# Substitutions in a minibinder against MocC

The target is the rhizopine catabolism protein MocC from Pseudomonadota: MAQRWASRINHVHCKDVRADVLADVKNRKTSFLDAVLSGVFTVPGDGCVDYPPIMRLLKAQDYHGWLVVEAEQDPAIAHPLTYARLGYNNLSRLARDAGLI

The starting design is a 92-residue minibinder: MDLADTEEVIEEVEAALERLERGEVDESSKGGGPFIGVEAEDPAFPYAIIPLAGDPPKNASPEQVREMKRVARRSLRKLRRYRRELRRRLAQ

Modelled complex:
Amino acid sequence: MAQRWASRINHVHCKDVRADVLADVKNRKTSFLDAVLSGVFTVPGDGCVDYPPIMRLLKAQDYHGWLVVEAEQDPAIAHPLTYARLGYNNLSRLARDAGLI
Amino acid sequence: MDLADTEEVIEEVEAALERLERGEVDESSKGGGPFIGVEAEDPAFPYAIIPLAGDPPKNASPEQVREMKRVARRSLRKLRRYRRELRRRLAQ
């Protein structure tokens, strides 16, 4: 039997936003690219998204899939490896605090 | 990411894949709960899984371990392609 259907592992993409920059972006009706360049998007735990309730919901559902750190950022002002490690460490802490891992 | 960063991540993912292939797990985990990765969507950077998410929870299913290996191998292909591109740019 073919193994093409062997895994149906879900993915939750975890992003964050900076509240002060978001307010400016919404007021000016900027494009998506302009929003990225303004620094509105960041990694989980580095912005204003309230992650603890989200983690508790995932725990209640017995979530076993991926939690994926993701941020649309300008590499000229947001060093990719630094932010990747920041997001990973934050998301790990948030998940652990909720008993998810 | 510059070339040095890319080399560092490649080495980390290679080591993580080796641990996965040896069956190593995170003995401190509470169970087979979620595993964490990083993915960059910027076309100028590879979509990569951060190697620090490389050890599965101790109760990970065979399907979860297979998925982690698949993702690690895919990430290495993308990172190595990106490294070739960086080396080509530096040779110009």
């Amino acid at each position: 039997m073919a193994q093409r259907w062997a895994s149906r592992i879900n993915h939750v993409h975890c992003k964050d936003v900076r509240a002060d920059v978001l307010a400016d972006v919404k007021n000016r009706k900027t494009s998506f690219l302009d929003a990225v360049l303004s620094g509105v998007f960041t990694v989980p735990g580095d912005g204003c998204v309230d992650y603890p309730p989200i983690m508790r919901l995932l725990k209640a559902q017995d979530y076993h899939g991926w939690l994926v750190v993701e941020a649309e950022q300008d590499p000229a002002i947001a060093h990719p490896l630094t932010y990747a490690r920041l997001g990973y460490n934050n998301l790990s802490r948030l998940a652990r605090d909720a008993g998810l891992i | 990411m510059d070339l040095a960063d890319t080399e560092e991540v490649i080495e980390e993912v290679e080591a993580a894949l080796e641990r996965l292939e040896r069956g190593e797990v995170d003995e401190s985990s509470k169970g087979g709960g979620p595993f964490i990765g990083v993915e960059a969507e910027d076309p100028a950077f590879p979509y990569a899984i951060i190697p620090l998410a490389g050890d599965p929870p101790k109760n990970a299913s065979p399907e979860q371990v297979r998925e982690m290996k698949r993702v690690a191998r895919r990430s290495l292909r993308k990172l190595r392609r990106y490294r070739r591109e960086l080396r080509r740019r530096l040779a110009q």

The site centres on a target strand, W66 to V69, which pairs with the binder's first strand. Beside it lies a target helix bearing L81, A84, R85 and Y88. Every structure and outcome here is computed rather than measured. Each variant is made from the baseline, the best design so far, and compared with it.

## M1→Q and E67→A

Binder M1 rests on target P80, and E67, in the binder's second helix, lies against target I9 and W66. How does this variant fare?

Prediction: It fares worse. No reliable pose emerges. Both substitutions may remove useful packing, but their effects cannot be separated.

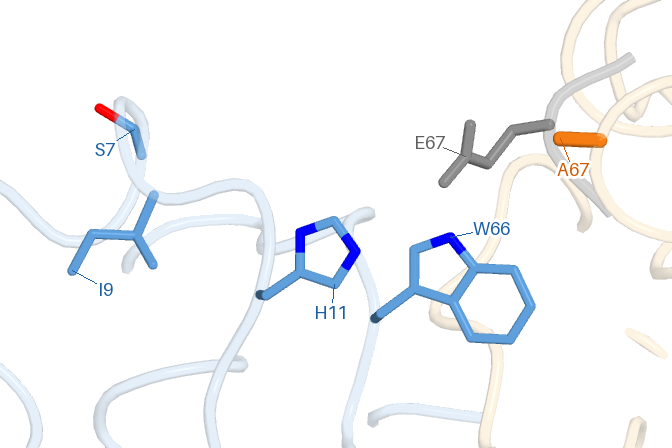
E67→A near target I9 and W66, with the old side chain gray, the new one orange and target residues blue. Dashes in these pictures mark polar contacts in a single prediction; some don't hold up in repeat predictions, and the text doesn't count them.

## E39→M

Binder E39, just past the first strand, hydrogen-bonds to target V69 backbone to backbone. Does methionine improve binding?

Prediction: No, binding is on a par. M39 keeps that bond and adds packing on target V68. The backbone probably matters more here than the side chain.

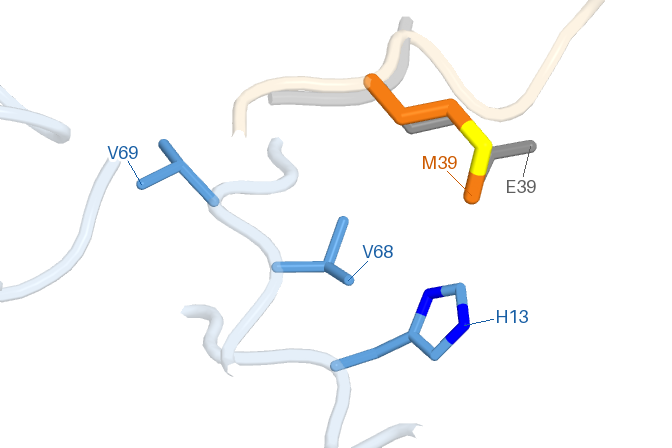
E39→M with target H13, V68 and V69.

## V38→P and F45→V

V38, in the binder's first strand, packs against target V69 and A84, while loop residue F45 grazes target P75. How does this pair stack up?

Prediction: Far behind the baseline, with no dependable pose. Proline restricts the backbone and plausibly distorts the paired strand, though F45→V may contribute.

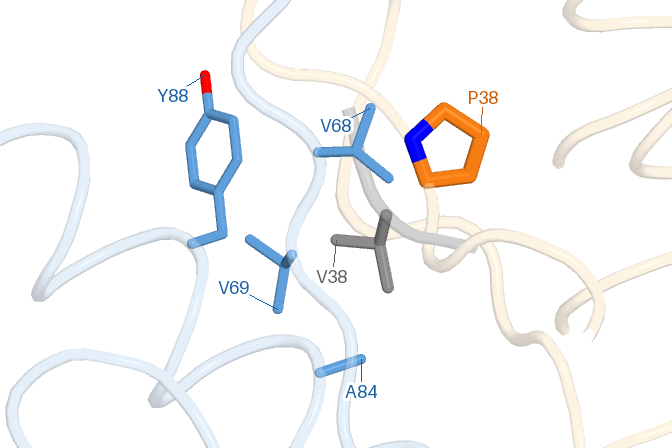
V38→P with target V68, V69, A84 and Y88.

## E41→Q

Binder loop residue E41 touches target E70 and sits close to the negative charges of both E70 and E72. How does glutamine fare?

Prediction: It fares better and becomes the baseline. Q41 brushes target A71 and Q73, while binder M68 leaves target W66. Glutamine is similar in size but neutral, so relief of repulsion is the likely reason.

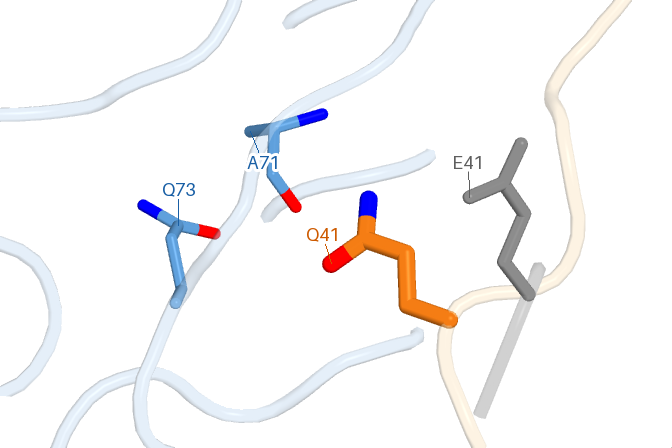
E41→Q with target A71 and Q73, the old binder laid onto the new pose.

## R88→A

R88, in the binder's second helix, makes no lasting target contact. Does alanine improve binding?

Prediction: No, binding is on a par. A88 also stays clear of the target, which probably explains the indifference. Binder L52 picks up target R85 without evident benefit.

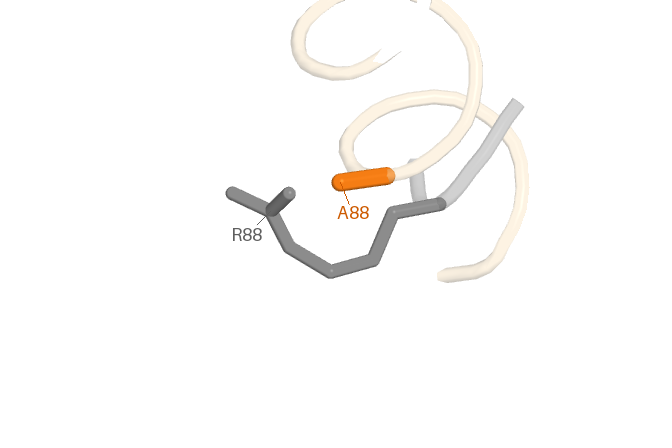
R88→A, with no target residue close enough to draw.

## F35→R

Binder strand residue F35 packs on target I9 and W66, and its backbone pairs with target G65 and L67. How does arginine stack up?

Prediction: Behind the baseline. R35 keeps the pairing and the W66 contact and bonds to the target H64 backbone, but loses I9. Elsewhere, binder D26 gains a salt bridge to target R96, and binder E67 comes off W66. A charge may be poorly suited to this nonpolar patch.

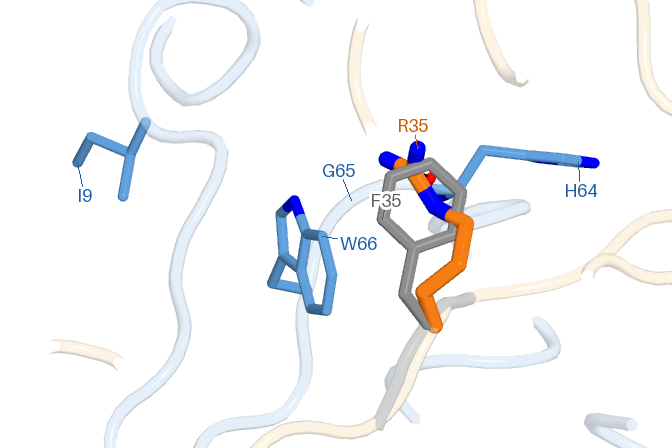
F35→R with target I9, H64, G65 and W66.

## E8→K and L52→F

E8, in the binder's first helix, forms a salt bridge with target R85, and loop residue L52 leans on target Y88. How does this variant fare?

Prediction: It fares worse. F52 packs on A84 and Y88 and makes a backbone hydrogen bond to Y88, but K8 puts positive charge beside R85. Turning attraction into repulsion is the likelier cause, although neither substitution is tested alone.

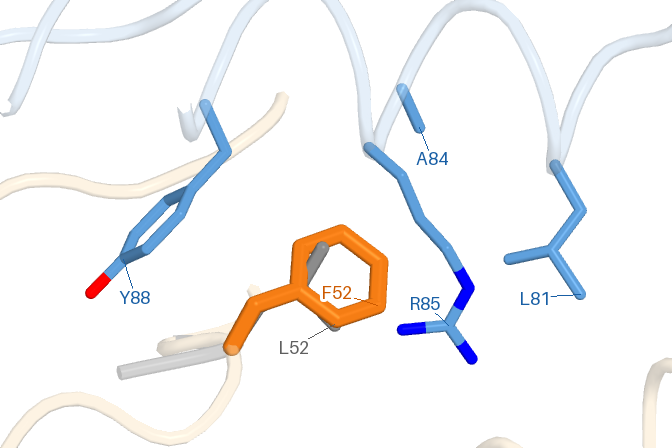
L52→F with target L81, A84, R85 and Y88.

## A40→I

Binder A40, in the loop after the first strand, has no persistent target contact. Does isoleucine improve binding?

Prediction: Yes, binding improves, and this becomes the baseline. I40 lightly touches target P80 and A84, and binder E39 now packs on target V68. The larger nonpolar side chain may fill spare room or steady the loop.

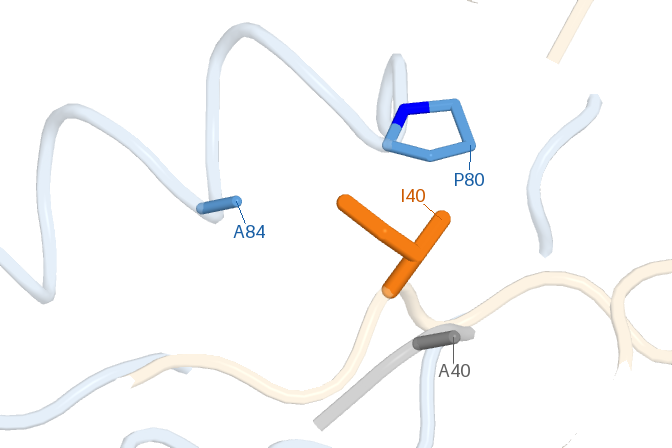
A40→I with target P80 and A84.

## V71→L

V71, in the binder's second helix, packs against target W66. How does leucine stack up?

Prediction: Behind the baseline. L71 still touches W66, but binder E67 loses its packing and hydrogen bond to that ring. The longer side chain may crowd its neighbour out.

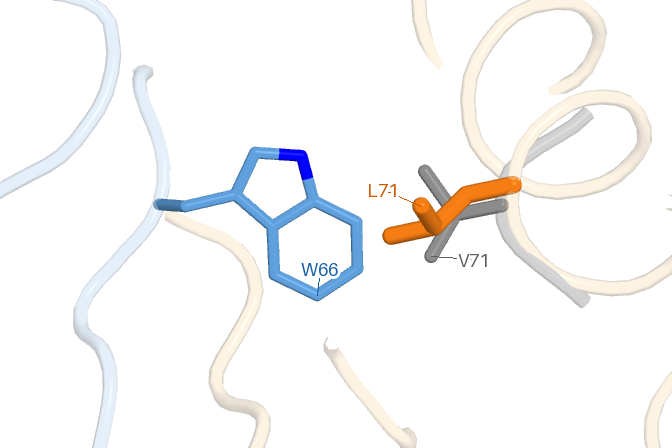
V71→L with target W66.

## V38→I and R88→A

Binder V38 now sits against target V69, A84 and Y88, while binder R88 remains away from the interface. How does this variant fare?

Prediction: It fares about equally and is not kept. I38 has the same partners, A88 has none, and binder L52 loses a backbone bond to target Y88. Position 38 apparently tolerates an extra methyl group.

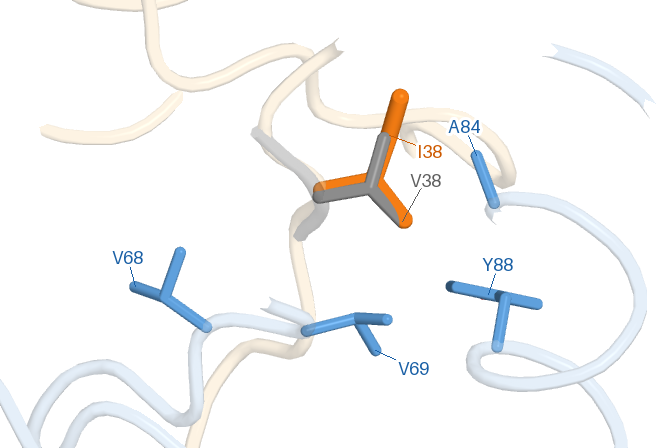
V38→I with target V68, V69, A84 and Y88.

## R70→F

R70, in the binder's second helix, lies against the similarly charged target R4. Does phenylalanine improve binding?

Prediction: No, binding is on a par. F70 only skims target S7. Lost packing may offset the relief of repulsion, or these exposed charges may matter little.

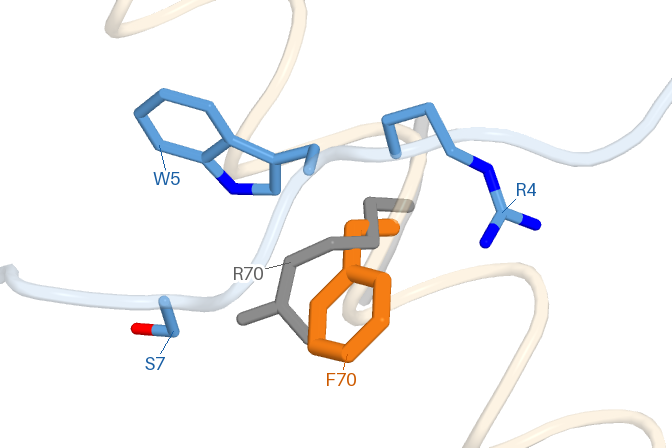
R70→F with target R4, W5 and S7.

## F35→L and D55→L

Binder F35 pairs with target G65 and L67 and now packs on G65 and W66. Binder loop residue D55 has no regular partner on the target. How does this variant stack up?

Prediction: Ahead of the baseline, which it replaces. L35 keeps the pairing and the W66 contact, while L55 stays off the target. Binder I36 loses target L67 and L91. These contacts do not explain the gain, and neither substitution can take the credit alone.

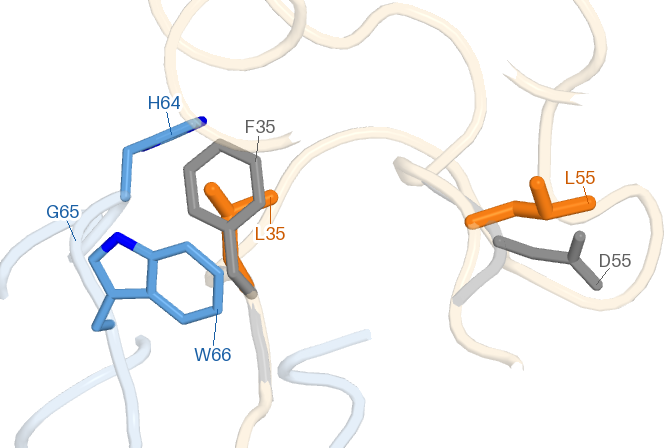
F35→L and D55→L, with target H64, G65 and W66.

## K30→N

Binder loop residue K30 grazes G99 and I101 at the target's C-terminus. How does asparagine fare?

Prediction: It fares about equally. N30 packs on I101 and hydrogen-bonds to its backbone. Bonds at an exposed chain end may do little more than replace those to water.

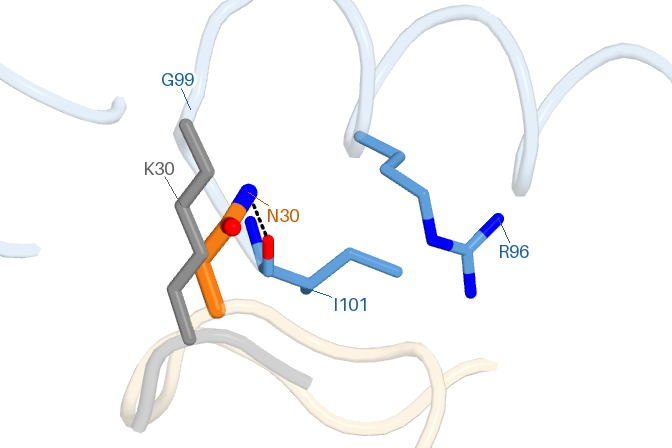
K30→N with target R96, G99 and I101.

## D5→M and Q41→I

D5, in the binder's first helix, hydrogen-bonds to target H79 and packs on L81. Binder Q41 now lies along target A71, E72 and Q73. Does this pair improve binding?

Prediction: No, binding declines. M5 shifts to target P75 and P80, I41 meets target E70 and E72, and binder E8 trades its R85 salt bridge for a bond to H79. A displaced helix or a nonpolar group among acids could be responsible.

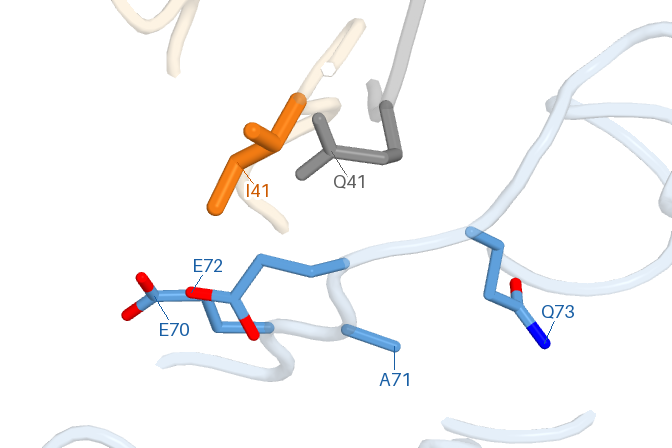
Q41→I with target E70, A71, E72 and Q73.

## V38→R

Binder V38 occupies the nonpolar patch formed by target V69, A84 and Y88. How does arginine stack up?

Prediction: Behind the baseline. R38 keeps V69 and A84, loses Y88 and brings its charge near target R85. Repulsion and poor fit probably outweigh the new packing of binder K30 and I36 at the target's C-terminus.

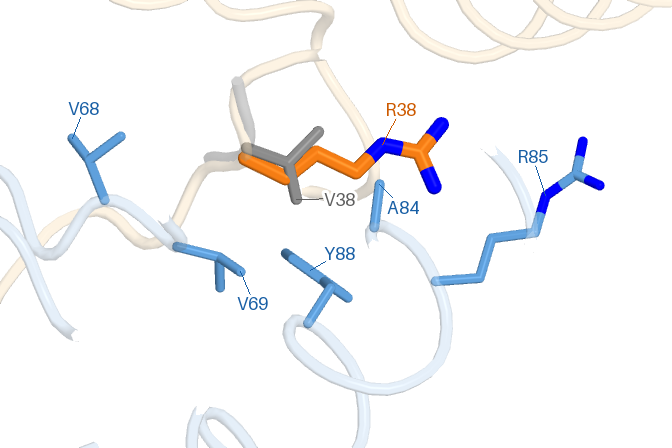
V38→R with target V68, V69, A84, R85 and Y88.

## I49→R

I49, in the binder's second strand, packs on target W66 and V68. How does arginine fare?

Prediction: It fares worse. R49 forms a salt bridge with target E70 but gives up both nonpolar partners, and binder Q41 and D42 lose some packing. The new charge pair seemingly cannot repay those losses.

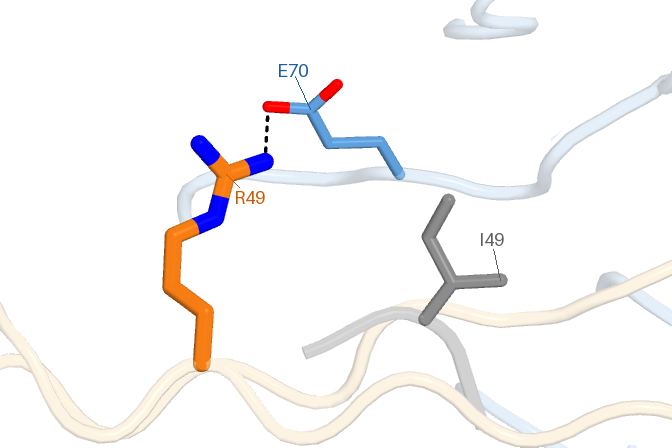
I49→R with target E70, the old binder laid onto the new pose.

## What this target wants from a binder

The best design carries F35→L, A40→I, E41→Q and D55→L, and is predicted to bind far better than the start, with a confidently modelled interface: MDLADTEEVIEEVEAALERLERGEVDESSKGGGPLIGVEIQDPAFPYAIIPLAGLPPKNASPEQVREMKRVARRSLRKLRRYRRELRRRLAQ

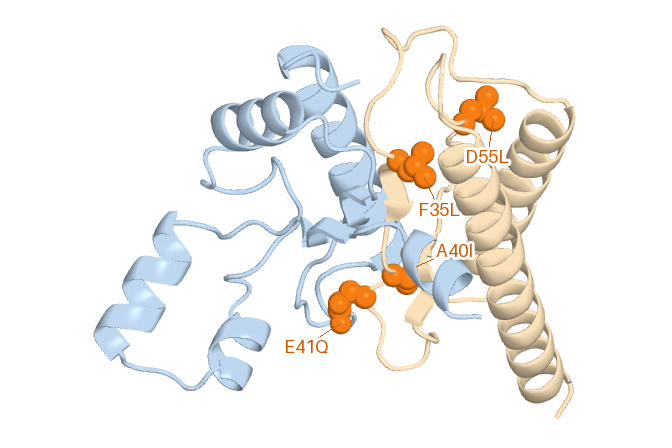
The final complex, with the target pale blue, the binder pale orange and side chains that differ from the start as orange spheres.

The predictions favor an intact binder strand, with the backbones of positions 35, 37 and 39 pairing with target G65, L67 and V69. Around it they favor nonpolar side chains: leucine at 35, isoleucine at 49 and valine at 71 against target W66, valine or isoleucine at 38, and isoleucine at 40. Binder P34 and I36 supply further packing, though neither is varied.

On the polar side, they favor neutral glutamine at 41 beside target E70 and E72. They also support, less directly, keeping binder D5 by target H79, E8 and E12 by target R85, and E67 by target W66.

They disfavor arginine at 35, 38 or 49 and leucine at 71, and probably proline in the paired strand or lysine facing R85. The substitutions tried at binder positions 30, 39, 70 and 88 make little predicted difference, so a new contact does not by itself make a better design.